# Designing a minibinder for a hemerythrin domain-containing protein

The target is a hemerythrin domain-containing protein from Actinomycetota.

Target sequence: MDGLDLLIADHNRFRGIFTRFQEAKDNEDVDEMGELADKLAFELKVHTDLEEKIFYPAVRKLDEEIAEVVDEGLQEHHVGDVLVEEASTLQPGEDEWVAKITVLIESVEHHIDEEEEELFPQVRTKSDAETRAEWGARMEAMKAEQGAPKPADAEKLSLDELKQLASEQQIANRSKMSREDLAAAVDAR

Starting binder: MANLLSKEQLIKLYKKNEFLLEQAEELYEESKDNKQSKAKFKAIIKFLKYMLRKVGKAIEEKEAAQ

Folding the sequences together gives this model.
């Protein structure tokens, strides 16, 4: 799978988690809020590790402007890390915890929007499809090693099952996704 | 964001982010000779400005709903 498409699938899954967190808050479902926050924290750590260990080192070599955006992204990863750590010291459902998770959600939205708007188009222009597929294979292998959701988990699902799962998980942009994109975006474990 | 927090929480967050932005801009100017610190505070400033815009919009939406 193209490595950029793999990362975008994660971003759309995170957007789904944000939507589900809002719904859980509206329903005063504190247990679900806590579970979604834990899911976000775990998957975000794996996602940023993929970028820091595989994606960023590879793409910063393509162009000096790309390297500058990568450096900015690394600081945004650090902001996310701090917010996750601070949230871990708070009680789910309390006002301070909800405020901290809200700031975390906004920091992640800012980061993934910046990547999709400023970084990924430049990377696509300056790389070929074979190279991006190699990055994708390496990142998927690391997802498997870390126990994160990955495309292979959905390999046996029909398109209808993938669409149902994507709807349940509130995967962003799901109506525009190919089967391959849906398989990467859903949590089918 | 508007549905996650009350108007009172949003106003508190806005004031906190205004203060943090002022501090971050000062630290950015003080770190001009250190490339790593400069990049760090530049990223923080960018995020805080984003937050002020988002929180400000959310406060306006709460006020319009009253």
């Amino acid at each position: 799978m193209d490595g950029l498409d793999l990362l975008i699938a994660d971003h759309n899954r995170f957007r789904g988690i944000f939507t589900r967190f809002q719904e859980a808050k509206d329903n005063e479902d504190v247990d679900e809020m806590g579970e979604l926050a834990d899911k976000l924290a775990f998957e975000l750590k794996v996602h940023t590790d993929l970028e820091e260990k595989i994606f960023y080192p590879a793409v910063r070599k393509l162009d000096e402007e790309i390297a500058e955006v990568v450096d900015e992204g690394l600081q945004e990863h650090h902001v996310g890390d701090v917010l996750v750590e601070e949230a871990s010291t708070l009680q789910p459902g309390e006002d301070e915890w909800v405020a901290k998770i809200t700031v975390l959600i906004e920091s992640v939205e800012h980061h993934i929007d910046e990547e999709e708007e400023e970084l990924f188009p430049q990377v696509r222009t300056k790389s070929d499809a074979e190279t991006r597929a190699e990055w994708g294979a390496r990142m998927e292998a690391m997802k498997a090693e870390q126990g994160a959701p990955k495309p292979a988990d959905a390999e046996k699902l029909s398109l209808d099952e993938l669409k149902q799962l994507a709807s349940e998980q509130q995967i962003a942009n799901r109506s525009k996704m190919s089967r391959e994109d849906l398989a990467a975006a859903v949590d089918a474990r | 964001m508007a549905n996650l927090l009350s108007k009172e929480q949003l106003i508190k967050l806005y004031k906190k982010n205004e203060f943090l932005l002022e501090q971050a801009e000062e630290l950015y100017e003080e770190s001009k000779d250190n490339k790593q610190s400069k990049a760090k505070f530049k990223a923080i400033i960018k995020f805080l400005k984003y937050m002020l815009r988002k929180v400000g919009k959310a406060i306006e939406e709460k006020e319009a709903a009253q």

All structures and binding effects described here are computer predictions, not laboratory measurements.

## The N-terminal loop and helix 2

Trial 1 makes the mutations A2V and K35R, and predicted affinity rises. In the binder's N-terminal loop, Ala2 had no lasting contact, whereas Val2 rests against target Glu106 and hydrogen-bonds to it through the backbone. The loop's contacts shift: Met1 gains target Phe18, Gln22 and Ile105, while Asn3 lets go of Gln22 and Leu4 of Thr102.

On binder helix 2, Lys35 was also unengaged. Arg35 forms salt bridges with target Glu64 and Asp71, despite the like charge of target Arg60 nearby. Either mutation could account for the gain, and both enter the baseline, the best design so far.

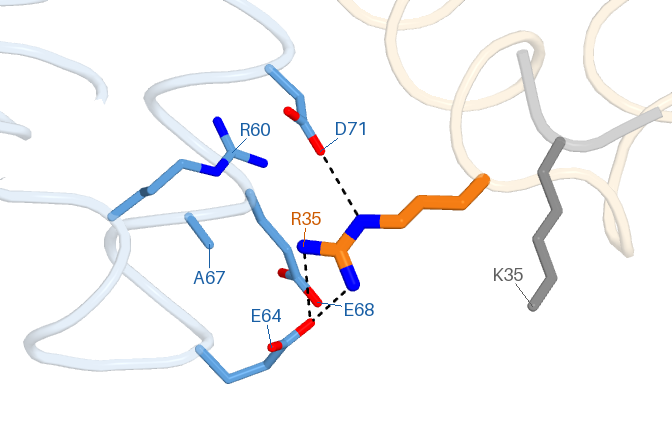
K35R near target Arg60, Glu64 and Asp71, with the old side chain gray, the new one orange and target residues blue. Dashes in these pictures mark polar contacts in a single prediction; the description keeps to bonds found in a majority of the models.

Trial 2 combines V2I in the loop with K42R, A43V and M51R on helix 2, and is expected to be a much weaker binder. In the baseline, Val2 and Met51 touch target Glu106, while Lys42 and Ala43 meet target Glu72, the lysine through a salt bridge. The model cannot place the variant reliably, so its contacts are unknown. Added bulk may crowd these sites, and the baseline stands.

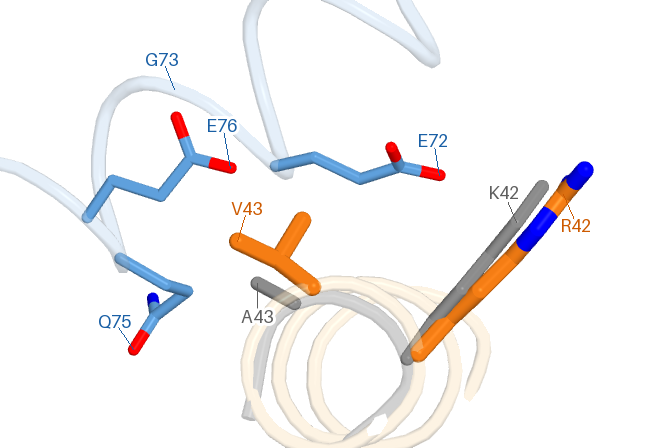
A43V and K42R overlaid on the baseline pose, near target Glu72, Gln75 and Glu76.

With M1F and K42L in trial 3, predicted affinity falls. Phe1 keeps most of the methionine's contacts but loses target Thr102. Leu42 still touches target Glu72 but, being uncharged, cannot form the salt bridge, a plausible cost on this acidic surface. Binder Gln9 also loses its hydrogen bond to the backbone of target Asp95. Neither mutation is kept.

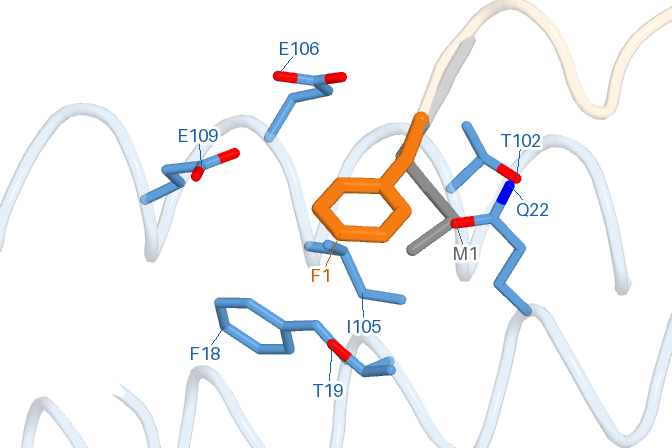
M1F among target Phe18, Gln22, Thr102, Ile105 and Glu106.

## The two helices against target Val103, Glu106 and His110

Trial 4 introduces L13D and Y50R, a pair predicted to be severely damaging. Leu13, on binder helix 1, normally covers target Val103. Tyr50, on helix 2, lies against target Glu106 and His110 and hydrogen-bonds to the glutamate. No dependable complex emerges, and the pair is dropped. Aspartate is a poor partner for a greasy valine, and arginine's charge may not make up for the tyrosine ring.

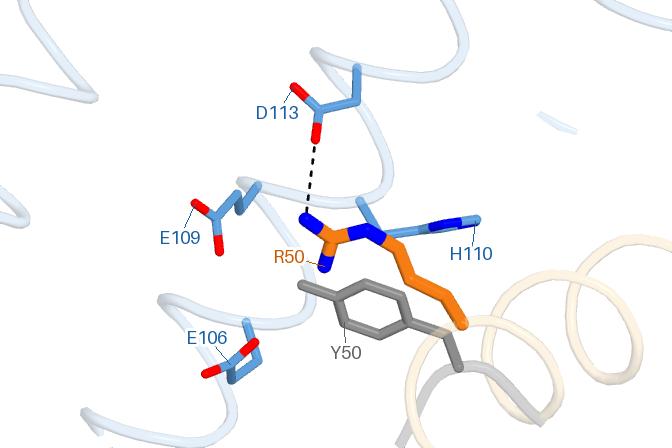
Y50R beside target Glu106, Glu109 and His110.

Trial 5 brings Q9I, A39I, F47L and Y50A, and the result is expected to be a weaker binder. On helix 1, Ile9 still touches target Asp95, but its side chain cannot make the glutamine's hydrogen bond. On helix 2, Ile39 extends from target Asp71 to Glu68 and Glu72, and Leu47 adds Glu76 and Val79 to the phenylalanine's Ser107 and His110. Ala50 keeps His110 but loses Glu106.

Elsewhere, binder Lys42 and Lys54 gain salt bridges and Met51 reaches target Val103, while Arg35 parts from target Glu64. The new contacts apparently do not repay the lost ones, so the baseline stays.

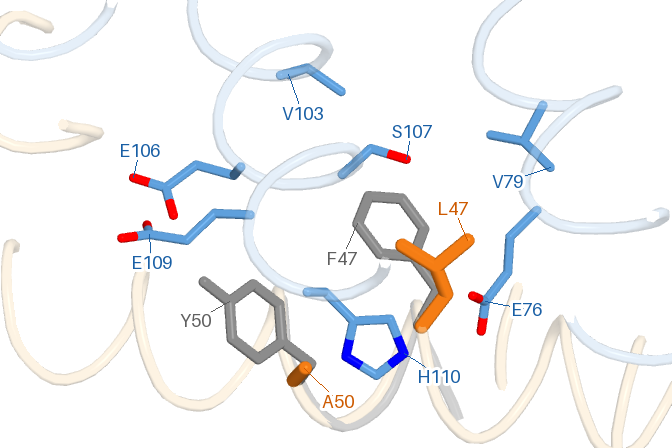
F47L and Y50A near target Val79, Glu106, Ser107 and His110.

For L4N, A43S, F47W and Y50K in trial 6, predicted affinity falls sharply. Binder Leu4 had been lying against target Phe21, Gln22 and Lys25, and asparagine offers that patch less nonpolar surface. On helix 2, serine adds a hydroxyl by target Glu72, tryptophan enlarges the ring by Ser107 and His110, and lysine replaces the Tyr50 ring. With no trustworthy model of the complex, the cause is unclear, and the set is discarded.

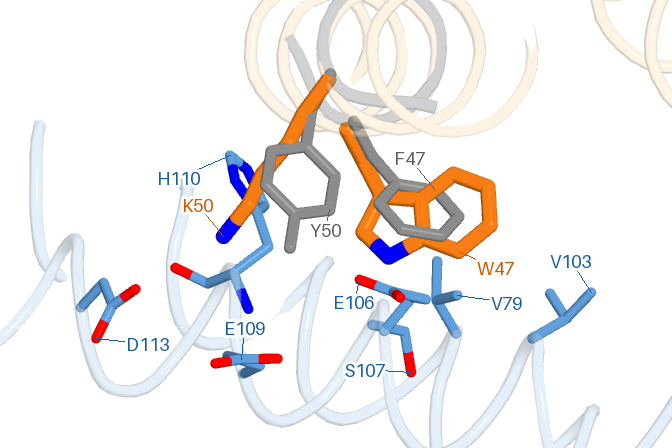
F47W and Y50K overlaid on the baseline pose, near target Glu106, Ser107 and His110.

Trial 7 tests L13I, R35M, A43V and F47Y, which together are predicted to be highly damaging. Met35 lacks the charge that paired with target Glu64 and Asp71. The other mutations look modest, but they alter side chains that fit against target Val103, Glu72 and the Ser107–His110 patch, where shape may matter. The variant's position on the target is uncertain, and it goes no further.

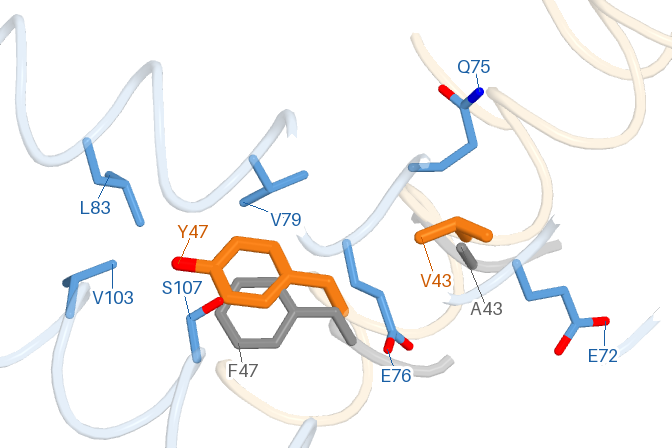
F47Y and A43V near target Glu72, Gln75, Val79 and Ser107.

Trial 8, with Q9K, R35M, A39G and Y50L, is expected to be a far weaker binder. It replaces the binder side chains that hydrogen-bond to target Asp95 and Glu106 and removes Arg35's charge. Glycine also strips away the methyl group that touched target Asp71 and may loosen helix 2. The model finds no convincing way to dock it, so the baseline is unchanged.

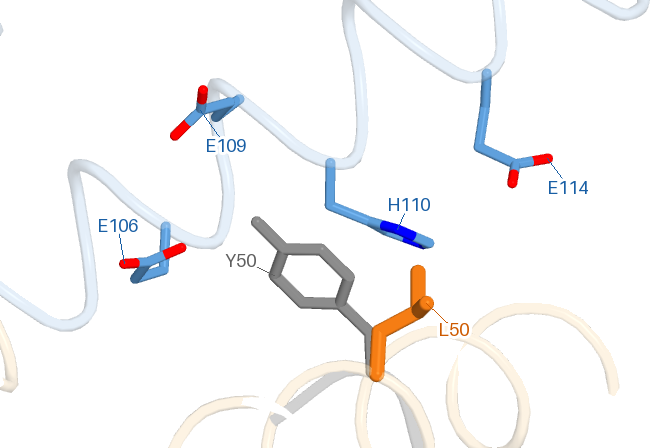
Y50L overlaid on the baseline pose, near target Glu106, Glu109 and His110.

## The loop and the flanks of the interface

Trial 9 makes L5M, K40Q, M51D and K54R, and predicted affinity drops steeply. In the baseline, loop residue Leu5 nestles against target Val98, Ala99 and Thr102. On helix 2, Lys40 touches target Gln75, Met51 touches Glu106, and Lys54 forms a salt bridge with that same glutamate. Asp51 would put a negative charge beside it, making repulsion a reasonable suspect, though there is no reliable structure to check. None of the mutations is retained.

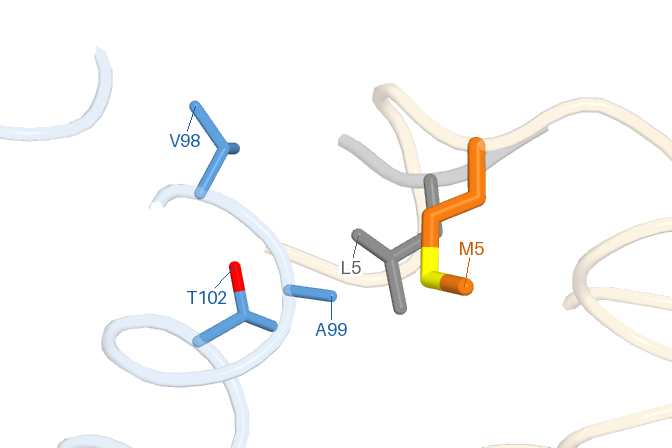
L5M overlaid on the baseline pose, beside target Val98, Ala99 and Thr102.

Trial 10 combines L4I, N17F, E22S and V55L, and is predicted to be advantageous. Ile4 preserves the loop's contacts with target Phe21, Gln22 and Lys25. On helix 1, Asn17 had no regular partner, but Phe17 reaches target Val103, joining binder Leu13 on that nonpolar spot. Binder Ala43 also gains target Gln75, and Phe47 gains Val79.

Binder positions 22 and 55 stay clear of the target before and after. Better burial of Val103 is an appealing explanation, but the trial does not isolate it. All four mutations pass into the new baseline.

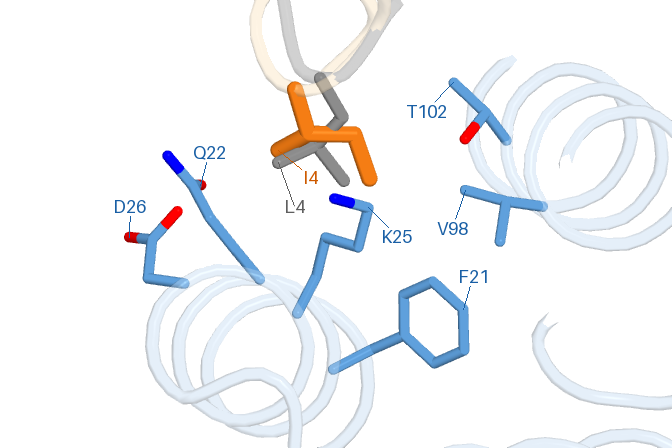
L4I beside target Phe21, Gln22 and Lys25.

In trial 11, A24S and K32L are predicted to be tolerated, with about the same affinity. Neither binder position, the first on helix 1 and the second in the loop between the helices, engages the target in either form. That probably explains the indifference, and the baseline is retained.

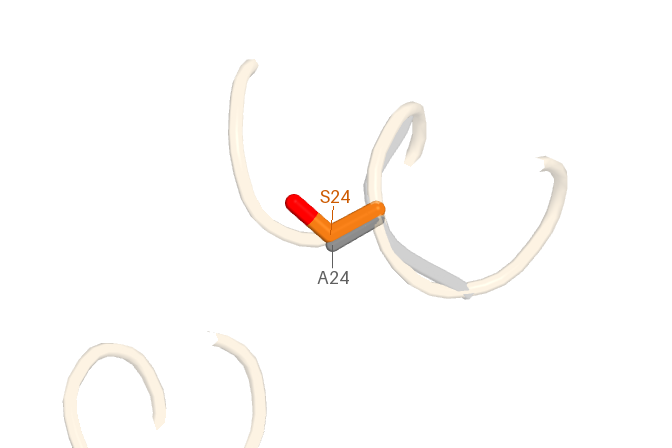
A24S, with no target residue close enough to be drawn.

## Helix 2 and its neighbors

Trial 12 pairs A43L with M51F, and predicted affinity falls a long way. Leu43 touches the same target residues as alanine did, Glu72 and Gln75, while Phe51 spreads from Glu106 to Val103 and Ser107. Binder Ile4 picks up target Thr102, but Val2 loses its backbone hydrogen bond to Glu106, Arg35 its salt bridge to Glu64, and Lys40 its contact with Gln75. The bulkier side chains may nudge the binder out of position. Both are set aside.

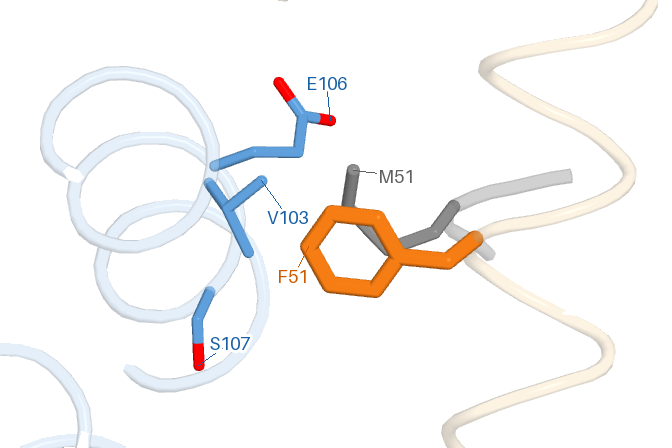
M51F against target Val103, Glu106 and Ser107.

The mutations in trial 13 are V2Q, L5N, F47S and K54N, and they are predicted to be very damaging. The first three put polar groups where nonpolar binder side chains met the target around Thr102, Val98 and Val79. Asn54 gives up the charge that paired with target Glu106. No credible bound arrangement is found, perhaps because the loop and helix 2 are weakened together. The baseline holds.

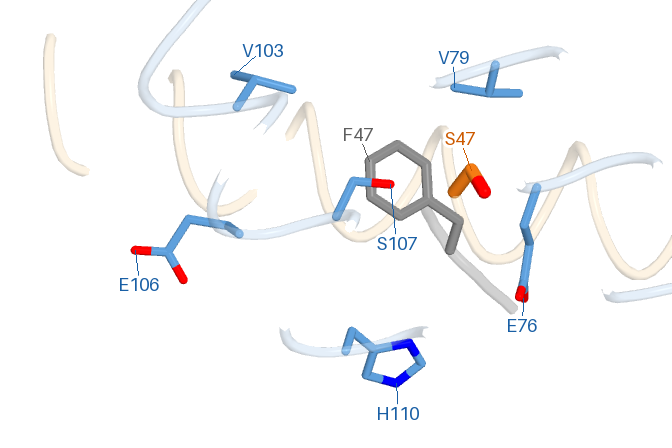
F47S near target Val79, Ser107 and His110.

Trial 14 uses K32L and F41Y, and predicted affinity is essentially unchanged. Position 32 again stays away from the target, as do both rings at position 41 on helix 2. Binder Ala43 loses touch with target Gln75 at no evident cost. Neither mutation is adopted.

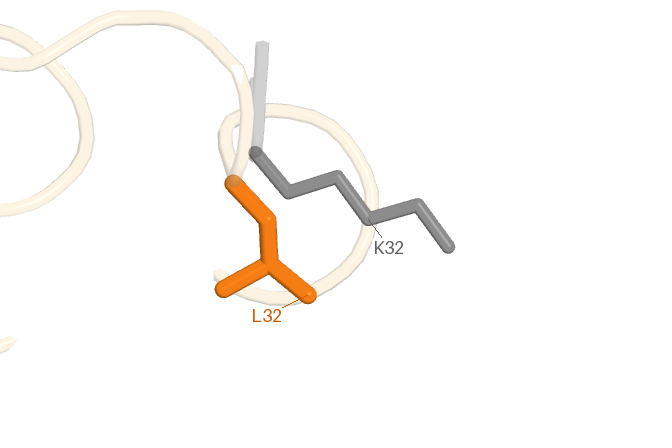
K32L, with no target residue near enough to appear.

## The nonpolar patches and the Glu106 region

Trial 15 makes V2T, L5A, L13A and Y50F, giving what is expected to be a much weaker binder. The alanines shorten the leucines that covered target Val98, Ala99, Thr102 and Val103, and threonine makes position 2 more polar. Phe50 keeps the ring but lacks the hydroxyl that can hydrogen-bond to target Glu106. The docking is too uncertain to separate these effects, and the variant is dropped.

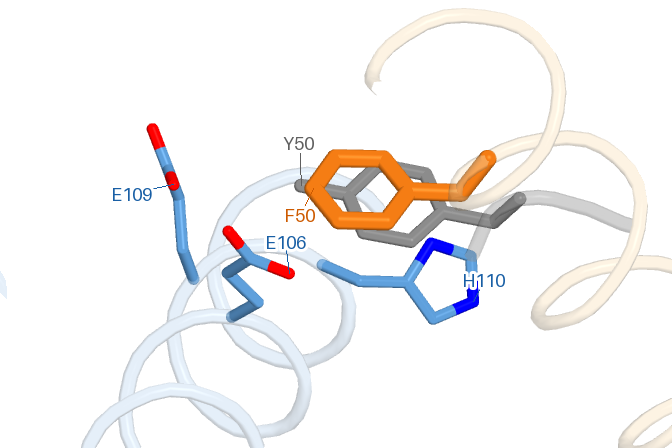
Y50F beside target Glu106, Glu109 and His110.

With I4M and Y50H, trial 16 is predicted to be strongly damaging. Met4 keeps the isoleucine's contacts and adds target Thr102. His50 still meets target His110 but no longer touches or hydrogen-bonds to Glu106, and binder Ala43 loses target Gln75. The shorter reach at position 50 seems the likelier cause, although it is not tested alone. The baseline remains.

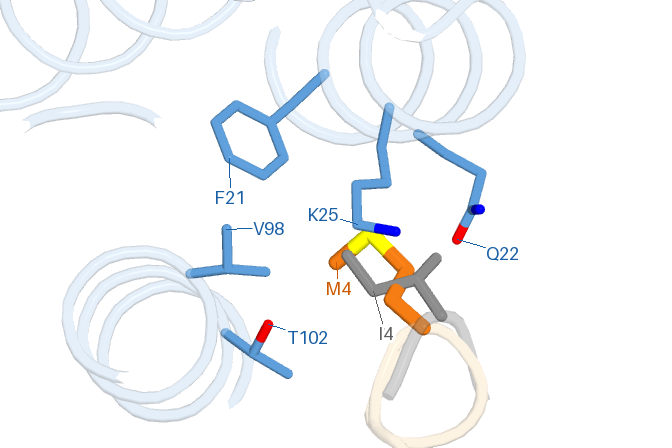
I4M near target Phe21, Gln22, Lys25 and Thr102.

Trial 17 introduces F17I, R35I, K42M and F47V, and predicted affinity plunges. The mutations remove binder rings that lay against target Val103 and the Val79–Ser107–His110 patch, along with charges that paired with target Glu64 and Glu72. The model settles on no reliable complex, plausibly reflecting the combined loss, and none is carried forward.

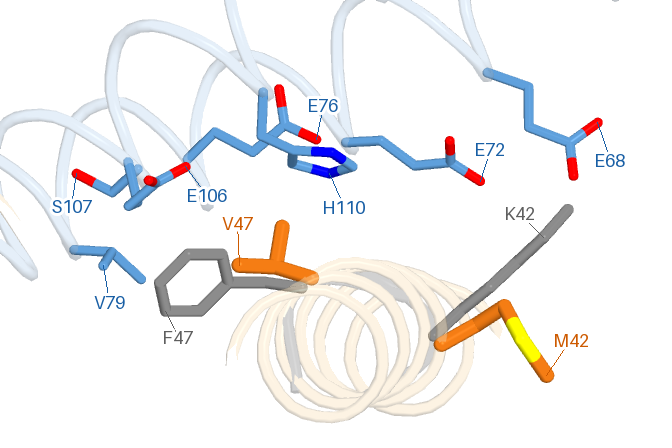
F47V and K42M overlaid on the baseline pose, near target Glu72, Val79, Ser107 and His110.

## The whole interface

The best design comes from trial 10 and carries A2V, L4I, N17F, E22S, K35R and V55L. It is expected to be a far stronger binder than the starting design, and its interface is modeled with confidence.

Final binder: MVNILSKEQLIKLYKKFEFLLSQAEELYEESKDNRQSKAKFKAIIKFLKYMLRKLGKAIEEKEAAQ

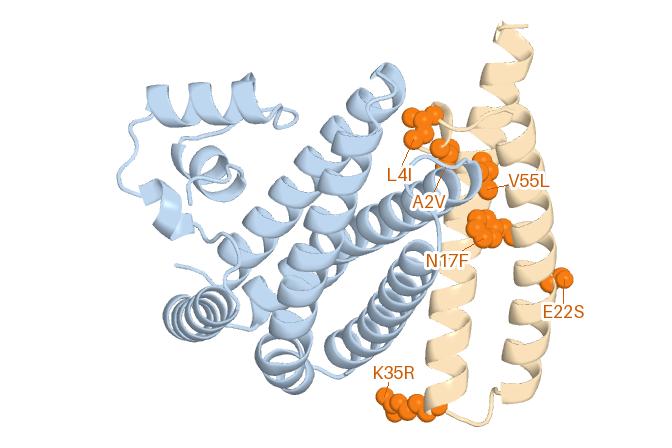
The final complex, with the target pale blue, the binder pale orange and side chains that differ from the start as orange spheres.

The predictions favor a nonpolar N-terminal loop, with Met1, Val2, Ile4 and Leu5 covering the target from Phe18 and Phe21 across to Val98 and Thr102, and backbone hydrogen bonds reaching Glu106. On helix 1, they favor Leu13 and Phe17 over target Val103, and Gln9 as a hydrogen-bond partner for the Asp95 backbone.

On helix 2, they favor a small Ala43, the Phe47 ring against target Val79, Ser107 and His110, and Met51 beside Glu106. Tyr50 supplies both a ring for His110 and a hydrogen bond to Glu106, and every variant that replaces it has lower predicted affinity. Positive side chains match the target's acids: Arg35 with Glu64, Lys42 with Glu72, Lys46 with Glu72 and Glu114, and Lys54 with Glu106.

The predictions argue against removing those charges, adding bulk at position 43, placing an acid beside Glu106, and making the nonpolar contacts smaller or more polar. Extra contacts need not help when hydrogen bonds or salt bridges are lost along the way. Since mutations always come in groups here, each of these preferences is an inference about its position.